The target is a Nif11 domain-containing protein from Treponema.

Target sequence: MEIKDFINTIGYDGNSAIVDKARLSKNSNKNLDQLLEAGAFRAAAAYAVYTESEEDLQKVADEYNKISYSNYKKEQIKRLFGVSKVEVKKKLVW

Starting nanobody, numbered sequentially along its chain: EVQLLESGGGEVQPGGSLRLSCAASGFPVSNNLMSWYRQAPGKQREWVSTIHPGGSTAYAESVKGRFTISRDNAKNTLYLQMSSLRAEDTAVYYCATEVEIYRYGRPHDFFYWGQGTLVTVKP

Predicted complex (target, then binder):
Amino acid sequence: MEIKDFINTIGYDGNSAIVDKARLSKNSNKNLDQLLEAGAFRAAAAYAVYTESEEDLQKVADEYNKISYSNYKKEQIKRLFGVSKVEVKKKLVW
Amino acid sequence: EVQLLESGGGEVQPGGSLRLSCAASGFPVSNNLMSWYRQAPGKQREWVSTIHPGGSTAYAESVKGRFTISRDNAKNTLYLQMSSLRAEDTAVYYCATEVEIYRYGRPHDFFYWGQGTLVTVKP
């Protein structure tokens, strides 16, 4: 699954990723810094999960905490935004 | 302040029906993508259904034909009508959304979950 689809996935139905069409057109060509600048925190969290980067997860937590006046640790980001890297066989764009 | 409060869960026999409610405050449900998710003990949270601002809906295959997502914009409430319930539908059900909130003169999309409501389908 390409990163542009993963960051715009709203959920999973078995081995299928459900990709939101509006988010796909809004965010598909953004890197992590651009997603954070746009305030797209769930997509940014998904980006960091896709790249499996602890540094990127920390960056998402830091920016989210700053904007939301919170103190989440990077280990909480996946659960907070409901993102996880799931092996998929297909995508459904909705 | 944005809040989501699920209710309507309970115990039900196989083949039974329940209606879940998600009372929203701090934003209009009509303007936001609203979703239901569920999580059974020891399993990953899975997607159940979504309603878009324009009213279009989507469902996971396992619930299609049995569950109906809807909203009442006047009551600012999201619903999940569940029928033909099965043991595998036993889970905590959550509603979720993203809400645009301005901070430092710029919009940010904040993601919210409710605390969940337990649905138990007896064997």

All structures and binding changes here are predicted, not measured.

## Round 1: Y104L

Against the starting design, our first parent, Y104L likely ties on binding. In the binder's CDR3 loop, Y104 rests against I67 on a target helix, whereas leucine only grazes it. That contact seems to contribute little, and the parent stays.

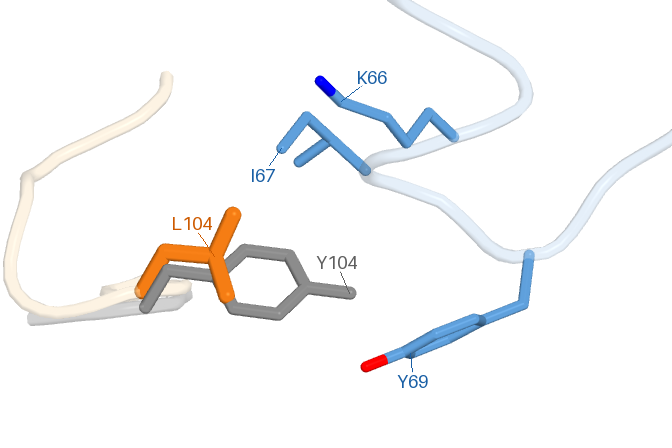
Y104L beside target K66, I67 and Y69, with the old side chain gray, the new one orange and target residues blue. Here and below, any dashes link polar atoms that lie close in one sampled model; the discussion ignores those that don't recur across predictions.

## Round 2: D109T

With D109T, predicted affinity for the target worsens. This CDR3 aspartate forms a salt bridge with target K26 and a backbone-to-backbone hydrogen bond with target G39. Threonine keeps the backbone bond but has no charge to pair with the lysine, which probably explains the loss. D109 stays.

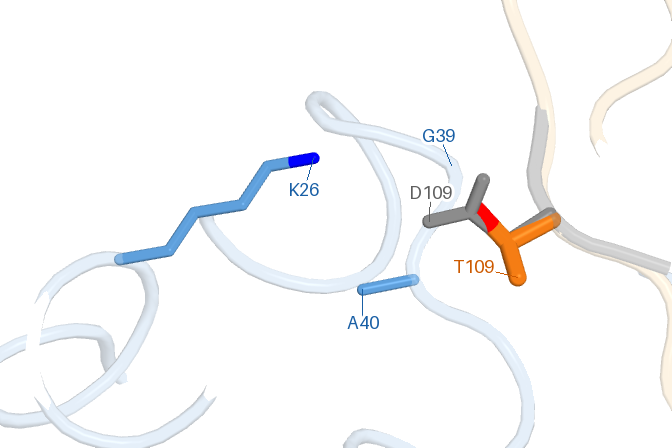
D109T with target K26, G39 and A40.

## Round 3: T57I

The T57I mutation is expected to leave affinity about unchanged. Both side chains at this CDR2 position scarcely reach target W94, so the added hydrophobic surface presumably has little to cover. The parent keeps T57.

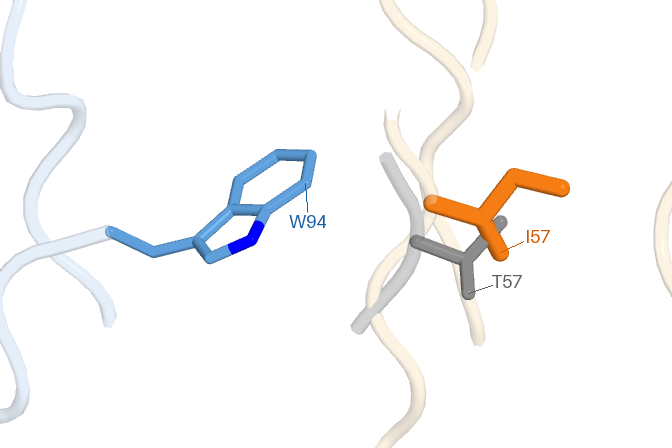
T57I near target W94.

## Round 4: H108Y

Modeling suggests that, upon H108Y, the binder gains affinity. Histidine and tyrosine at this CDR3 position both lie against target G39, F41 and I67, so the partners alone do not explain the gain. The larger ring may fill this mostly nonpolar site better. H108Y joins the parent.

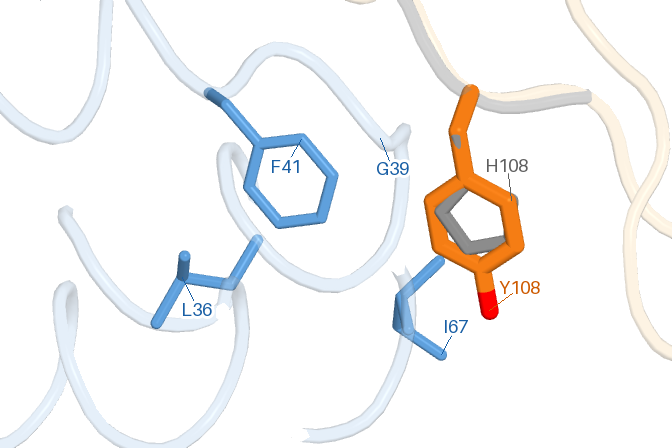
H108Y among target L36, G39, F41 and I67.

## Round 5: Y104M

For Y104M, the prediction is little effect on binding. In the current parent, Y104 touches target I67 and also hydrogen-bonds to target Y69. Methionine loses the bond and only brushes I67. As with leucine, the tyrosine's contacts appear dispensable, but nothing is gained and Y104 stays.

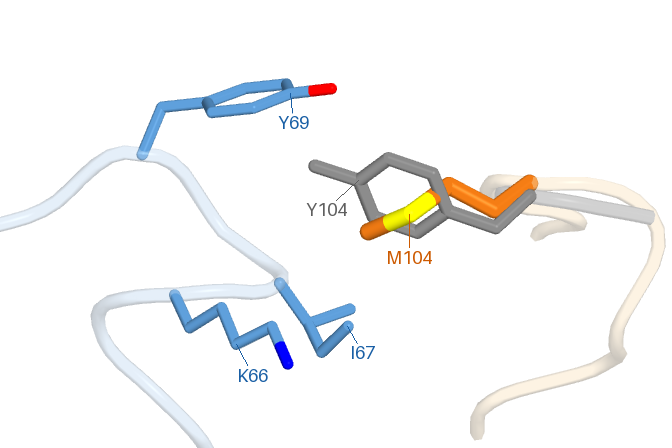
Y104M beside target K66, I67 and Y69.

## Round 6: R103F

Against the parent, R103F likely loses on binding. Either residue at this CDR3 position contacts target I67, but with phenylalanine the binder's neighboring Y104 no longer does. Since weakening that contact was tolerated in earlier rounds, it is an unconvincing explanation, and the cause remains unclear. R103 is kept.

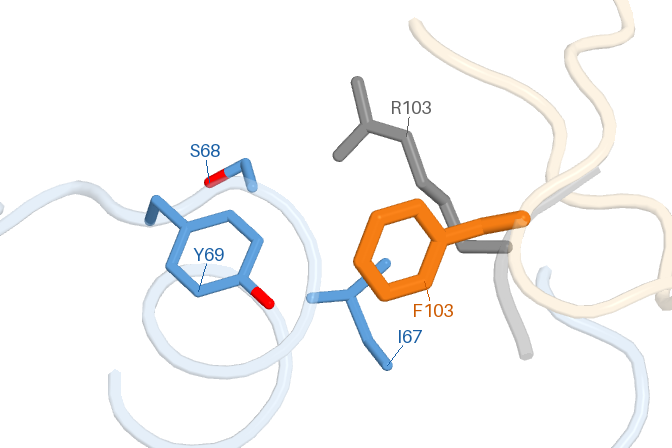
R103F with target I67, S68 and Y69.

## Round 7: S56R

With S56R, computed affinity is maintained. The CDR2 serine hardly meets target W94, while arginine is long enough to lie against it. The cost of ordering a flexible side chain may cancel the value of that contact. The mutation is not carried forward.

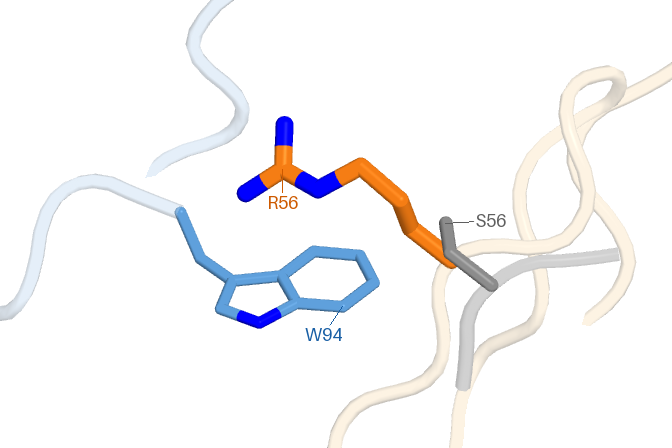
S56R near target W94.

## Round 8: F111V

The F111V mutation is predicted to compromise affinity. F111, in CDR3, sits against target R42 and F81. Valine reaches both too, but probably covers them less fully than a broad aromatic ring. Elsewhere, binder E98 gains contact with target R42, and binder W113 loses target G82. F111 stays.

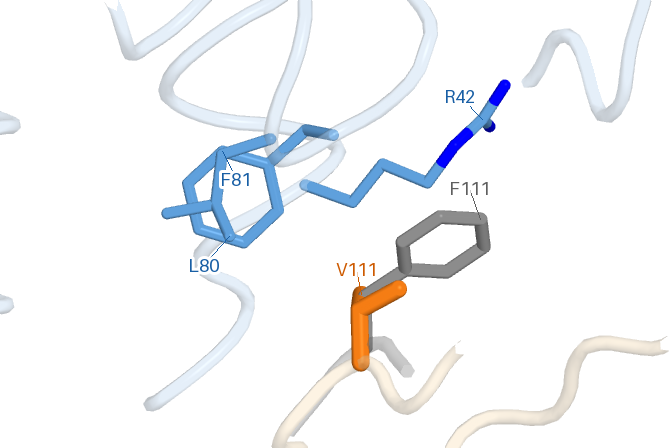
F111V with target R42, L80 and F81.

## Round 9: S56Y

Modeling suggests that the binder retains its affinity upon S56Y. Like arginine, tyrosine makes fuller contact with target W94 than serine does.

Other contacts shift as well. Binder Y37 trades its hydrogen bond and packing with target I10 for contact with G82, and binder W47 loses its backbone bond to target Y12. Binder L33 and R45 settle against target I10 and R79, respectively. These changes may offset one another, and S56 remains.

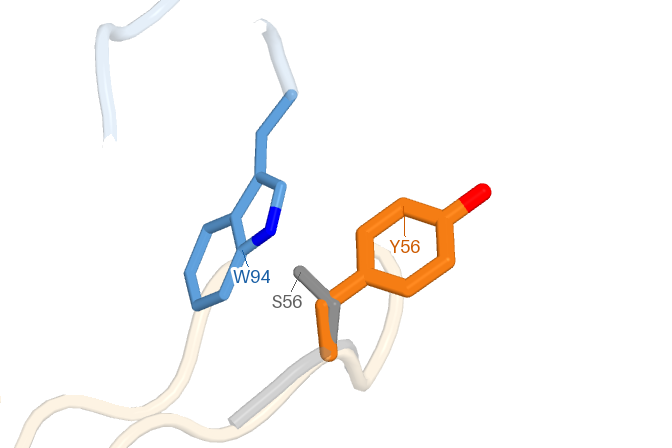
S56Y near target W94, with the old binder laid onto the new pose.

## Round 10: H52K

For H52K, the prediction is enhanced binding. H52, in CDR2, hydrogen-bonds to target D20 and leans on target W94. Lysine still leans on W94 but hydrogen-bonds to that residue's backbone instead. Its reach and positive charge may suit this spot, where the target chain ends and acidic D20 lies nearby. The parent now carries H108Y and H52K.

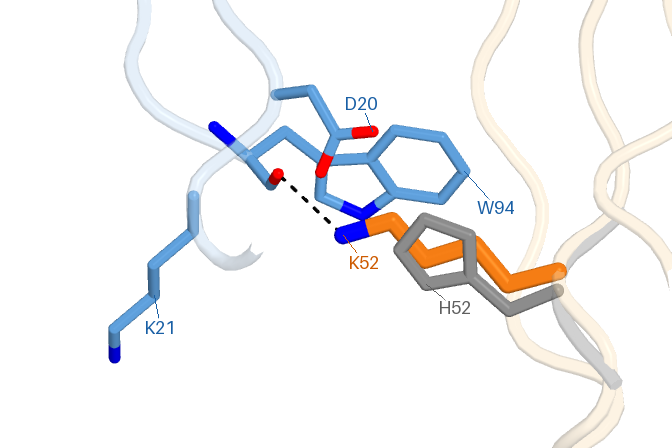
H52K with target D20, K21 and W94.

## Round 11: T50R

Against the parent, T50R likely loses on binding by a wide margin. The small CDR2 threonine fits against target W94, whereas arginine only skims target I10 and W94. Binder K52 also loses its packing against W94, while binder W47 gains it. A long, charged side chain seems to disrupt the fit around this tryptophan. T50 stays.

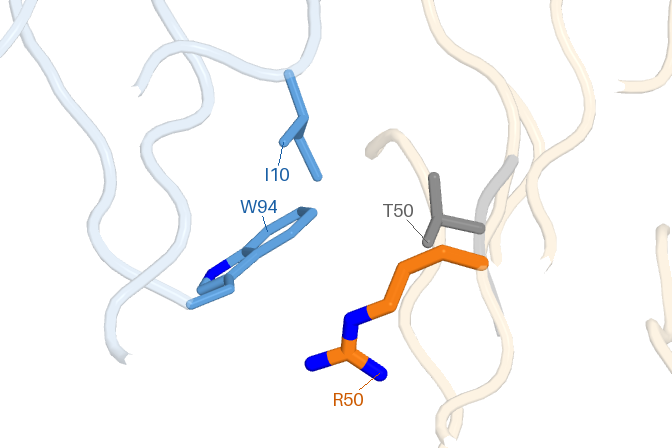
T50R with target I10 and W94.

## Round 12: A58Y

With A58Y, modeled affinity worsens. Both residues at this CDR2 position touch target W94, but with tyrosine, binder T50 loses contact with W94 and binder F110 with target Y64. The rigid ring finds no new partner and may push other contacts apart. The mutation is dropped.

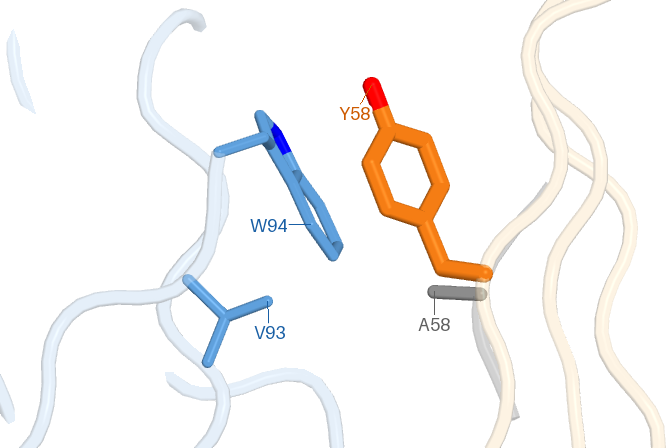
A58Y beside target V93 and W94.

## Round 13: F110Y

The F110Y mutation is expected to compromise affinity. F110, in CDR3, nestles among target F41, Y64, I67 and S68. Tyrosine adds a hydrogen bond to S68 but loses I67. Binder W113 also leaves target G82, while binder E98 meets target R42. The new bond may not repay the cost of placing a hydroxyl in a largely nonpolar site, and F110 is kept.

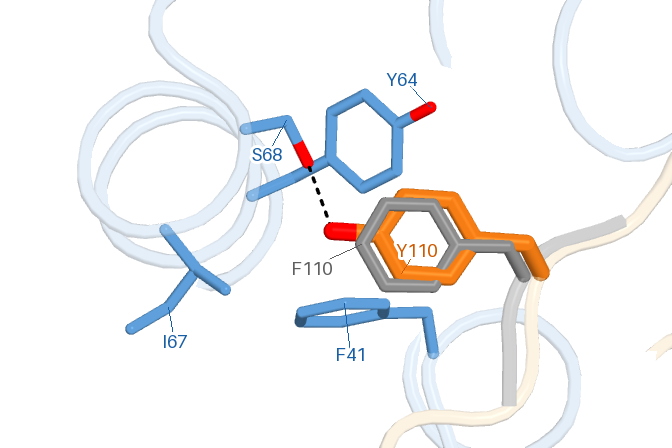
F110Y among target F41, Y64, I67 and S68.

## Round 14: R106K

Modeling suggests that, upon R106K, the binder holds its affinity. Either CDR3 residue forms a salt bridge with target E37 and hydrogen-bonds to its backbone, so the shared positive charge seems sufficient. Lysine's extra packing against E37 and a new hydrogen bond from binder Q44 to target S84 bring no clear benefit. R106 stays.

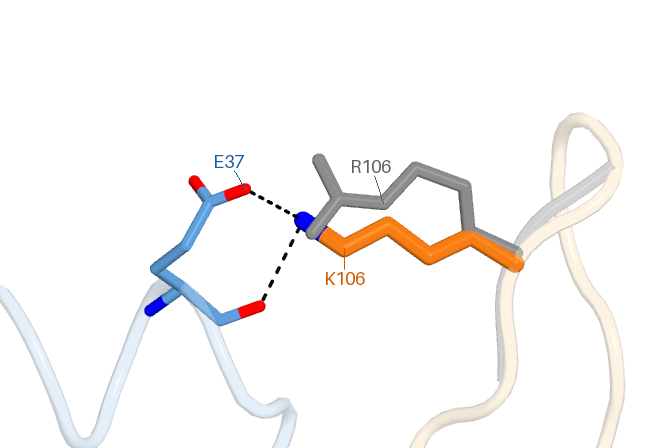
R106K beside target E37.

## Round 15: A58L

For A58L, the prediction is stronger binding. Alanine touches only target W94, while leucine also reaches I18 and L92 on the target's strands. Covering this hydrophobic patch plausibly drives the gain, perhaps helped by a new salt bridge from binder D109 to target R23.

There are apparent costs: binder W47 loses its backbone bond to target Y12, binder A60 leaves target D13, and binder E61 now has its negative charge near that aspartate. On balance the trade looks favorable, and A58L joins the parent.

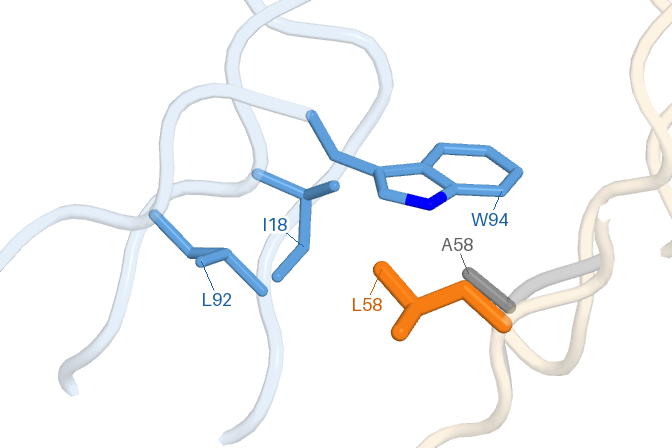
A58L with target I18, L92 and W94.

## Round 16: L58W

Against the parent, L58W likely loses heavily on binding. Tryptophan keeps target I18 and W94 but exchanges L92 for V93, and binder D109 loses its bridge to target R23. Binder K52 gains a salt bridge with target D20, and binder T50 and A60 touch target I10 and D13, respectively, yet these do not compensate. Together with A58Y, this suggests that bulky aromatic rings fit the site poorly. L58 stays.

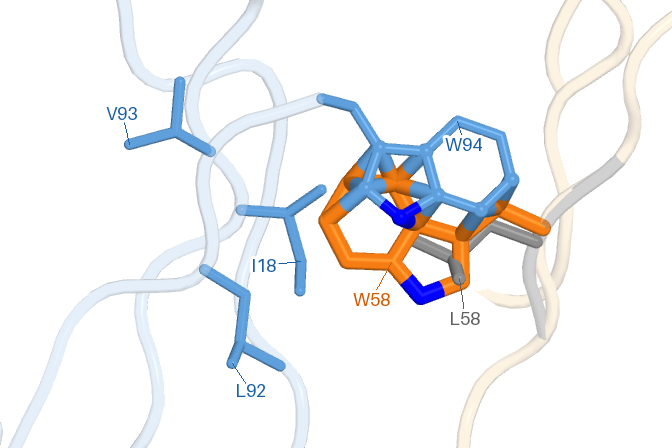
L58W with target I18, L92, V93 and W94.

## The resulting design

The best design of the series carries H52K, A58L and H108Y, and is predicted to bind far better than the start.

Final sequence: EVQLLESGGGEVQPGGSLRLSCAASGFPVSNNLMSWYRQAPGKQREWVSTIKPGGSTLYAESVKGRFTISRDNAKNTLYLQMSSLRAEDTAVYYCATEVEIYRYGRPYDFFYWGQGTLVTVKP

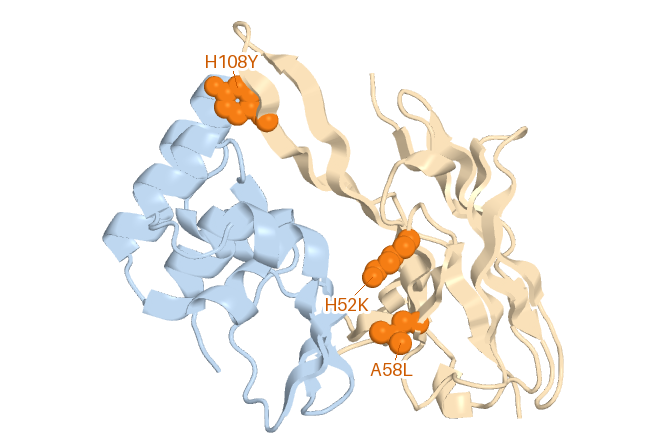
The whole final complex, target pale blue and binder pale orange, with side chains that differ from the start as orange spheres.

## What this target wants from a binder

Along the target's strands, the predictions favor closely matched side chains in CDR2. Leucine at 58 covers target I18, L92 and W94, while lysine at 52 and a compact threonine at 50 also meet W94. Framework Y37 and W47 contact these strands too, though neither is varied here.

On the target's helices and adjoining loop, the predictions favor aromatic CDR3 residues: Y108 and F110 against target F41 and I67, and F111 against target R42 and F81. Around them, they favor keeping R103, an acidic residue at 109 facing target K26 and R23, and either arginine or lysine at 106 facing target E37.

The mutations tried at binder positions 56, 57 and 104 make little predicted difference, even when contacts change. The predictions argue most strongly against arginine at 50 and tryptophan at 58, and also against tyrosine at 58 or 110, phenylalanine at 103, threonine at 109 and valine at 111.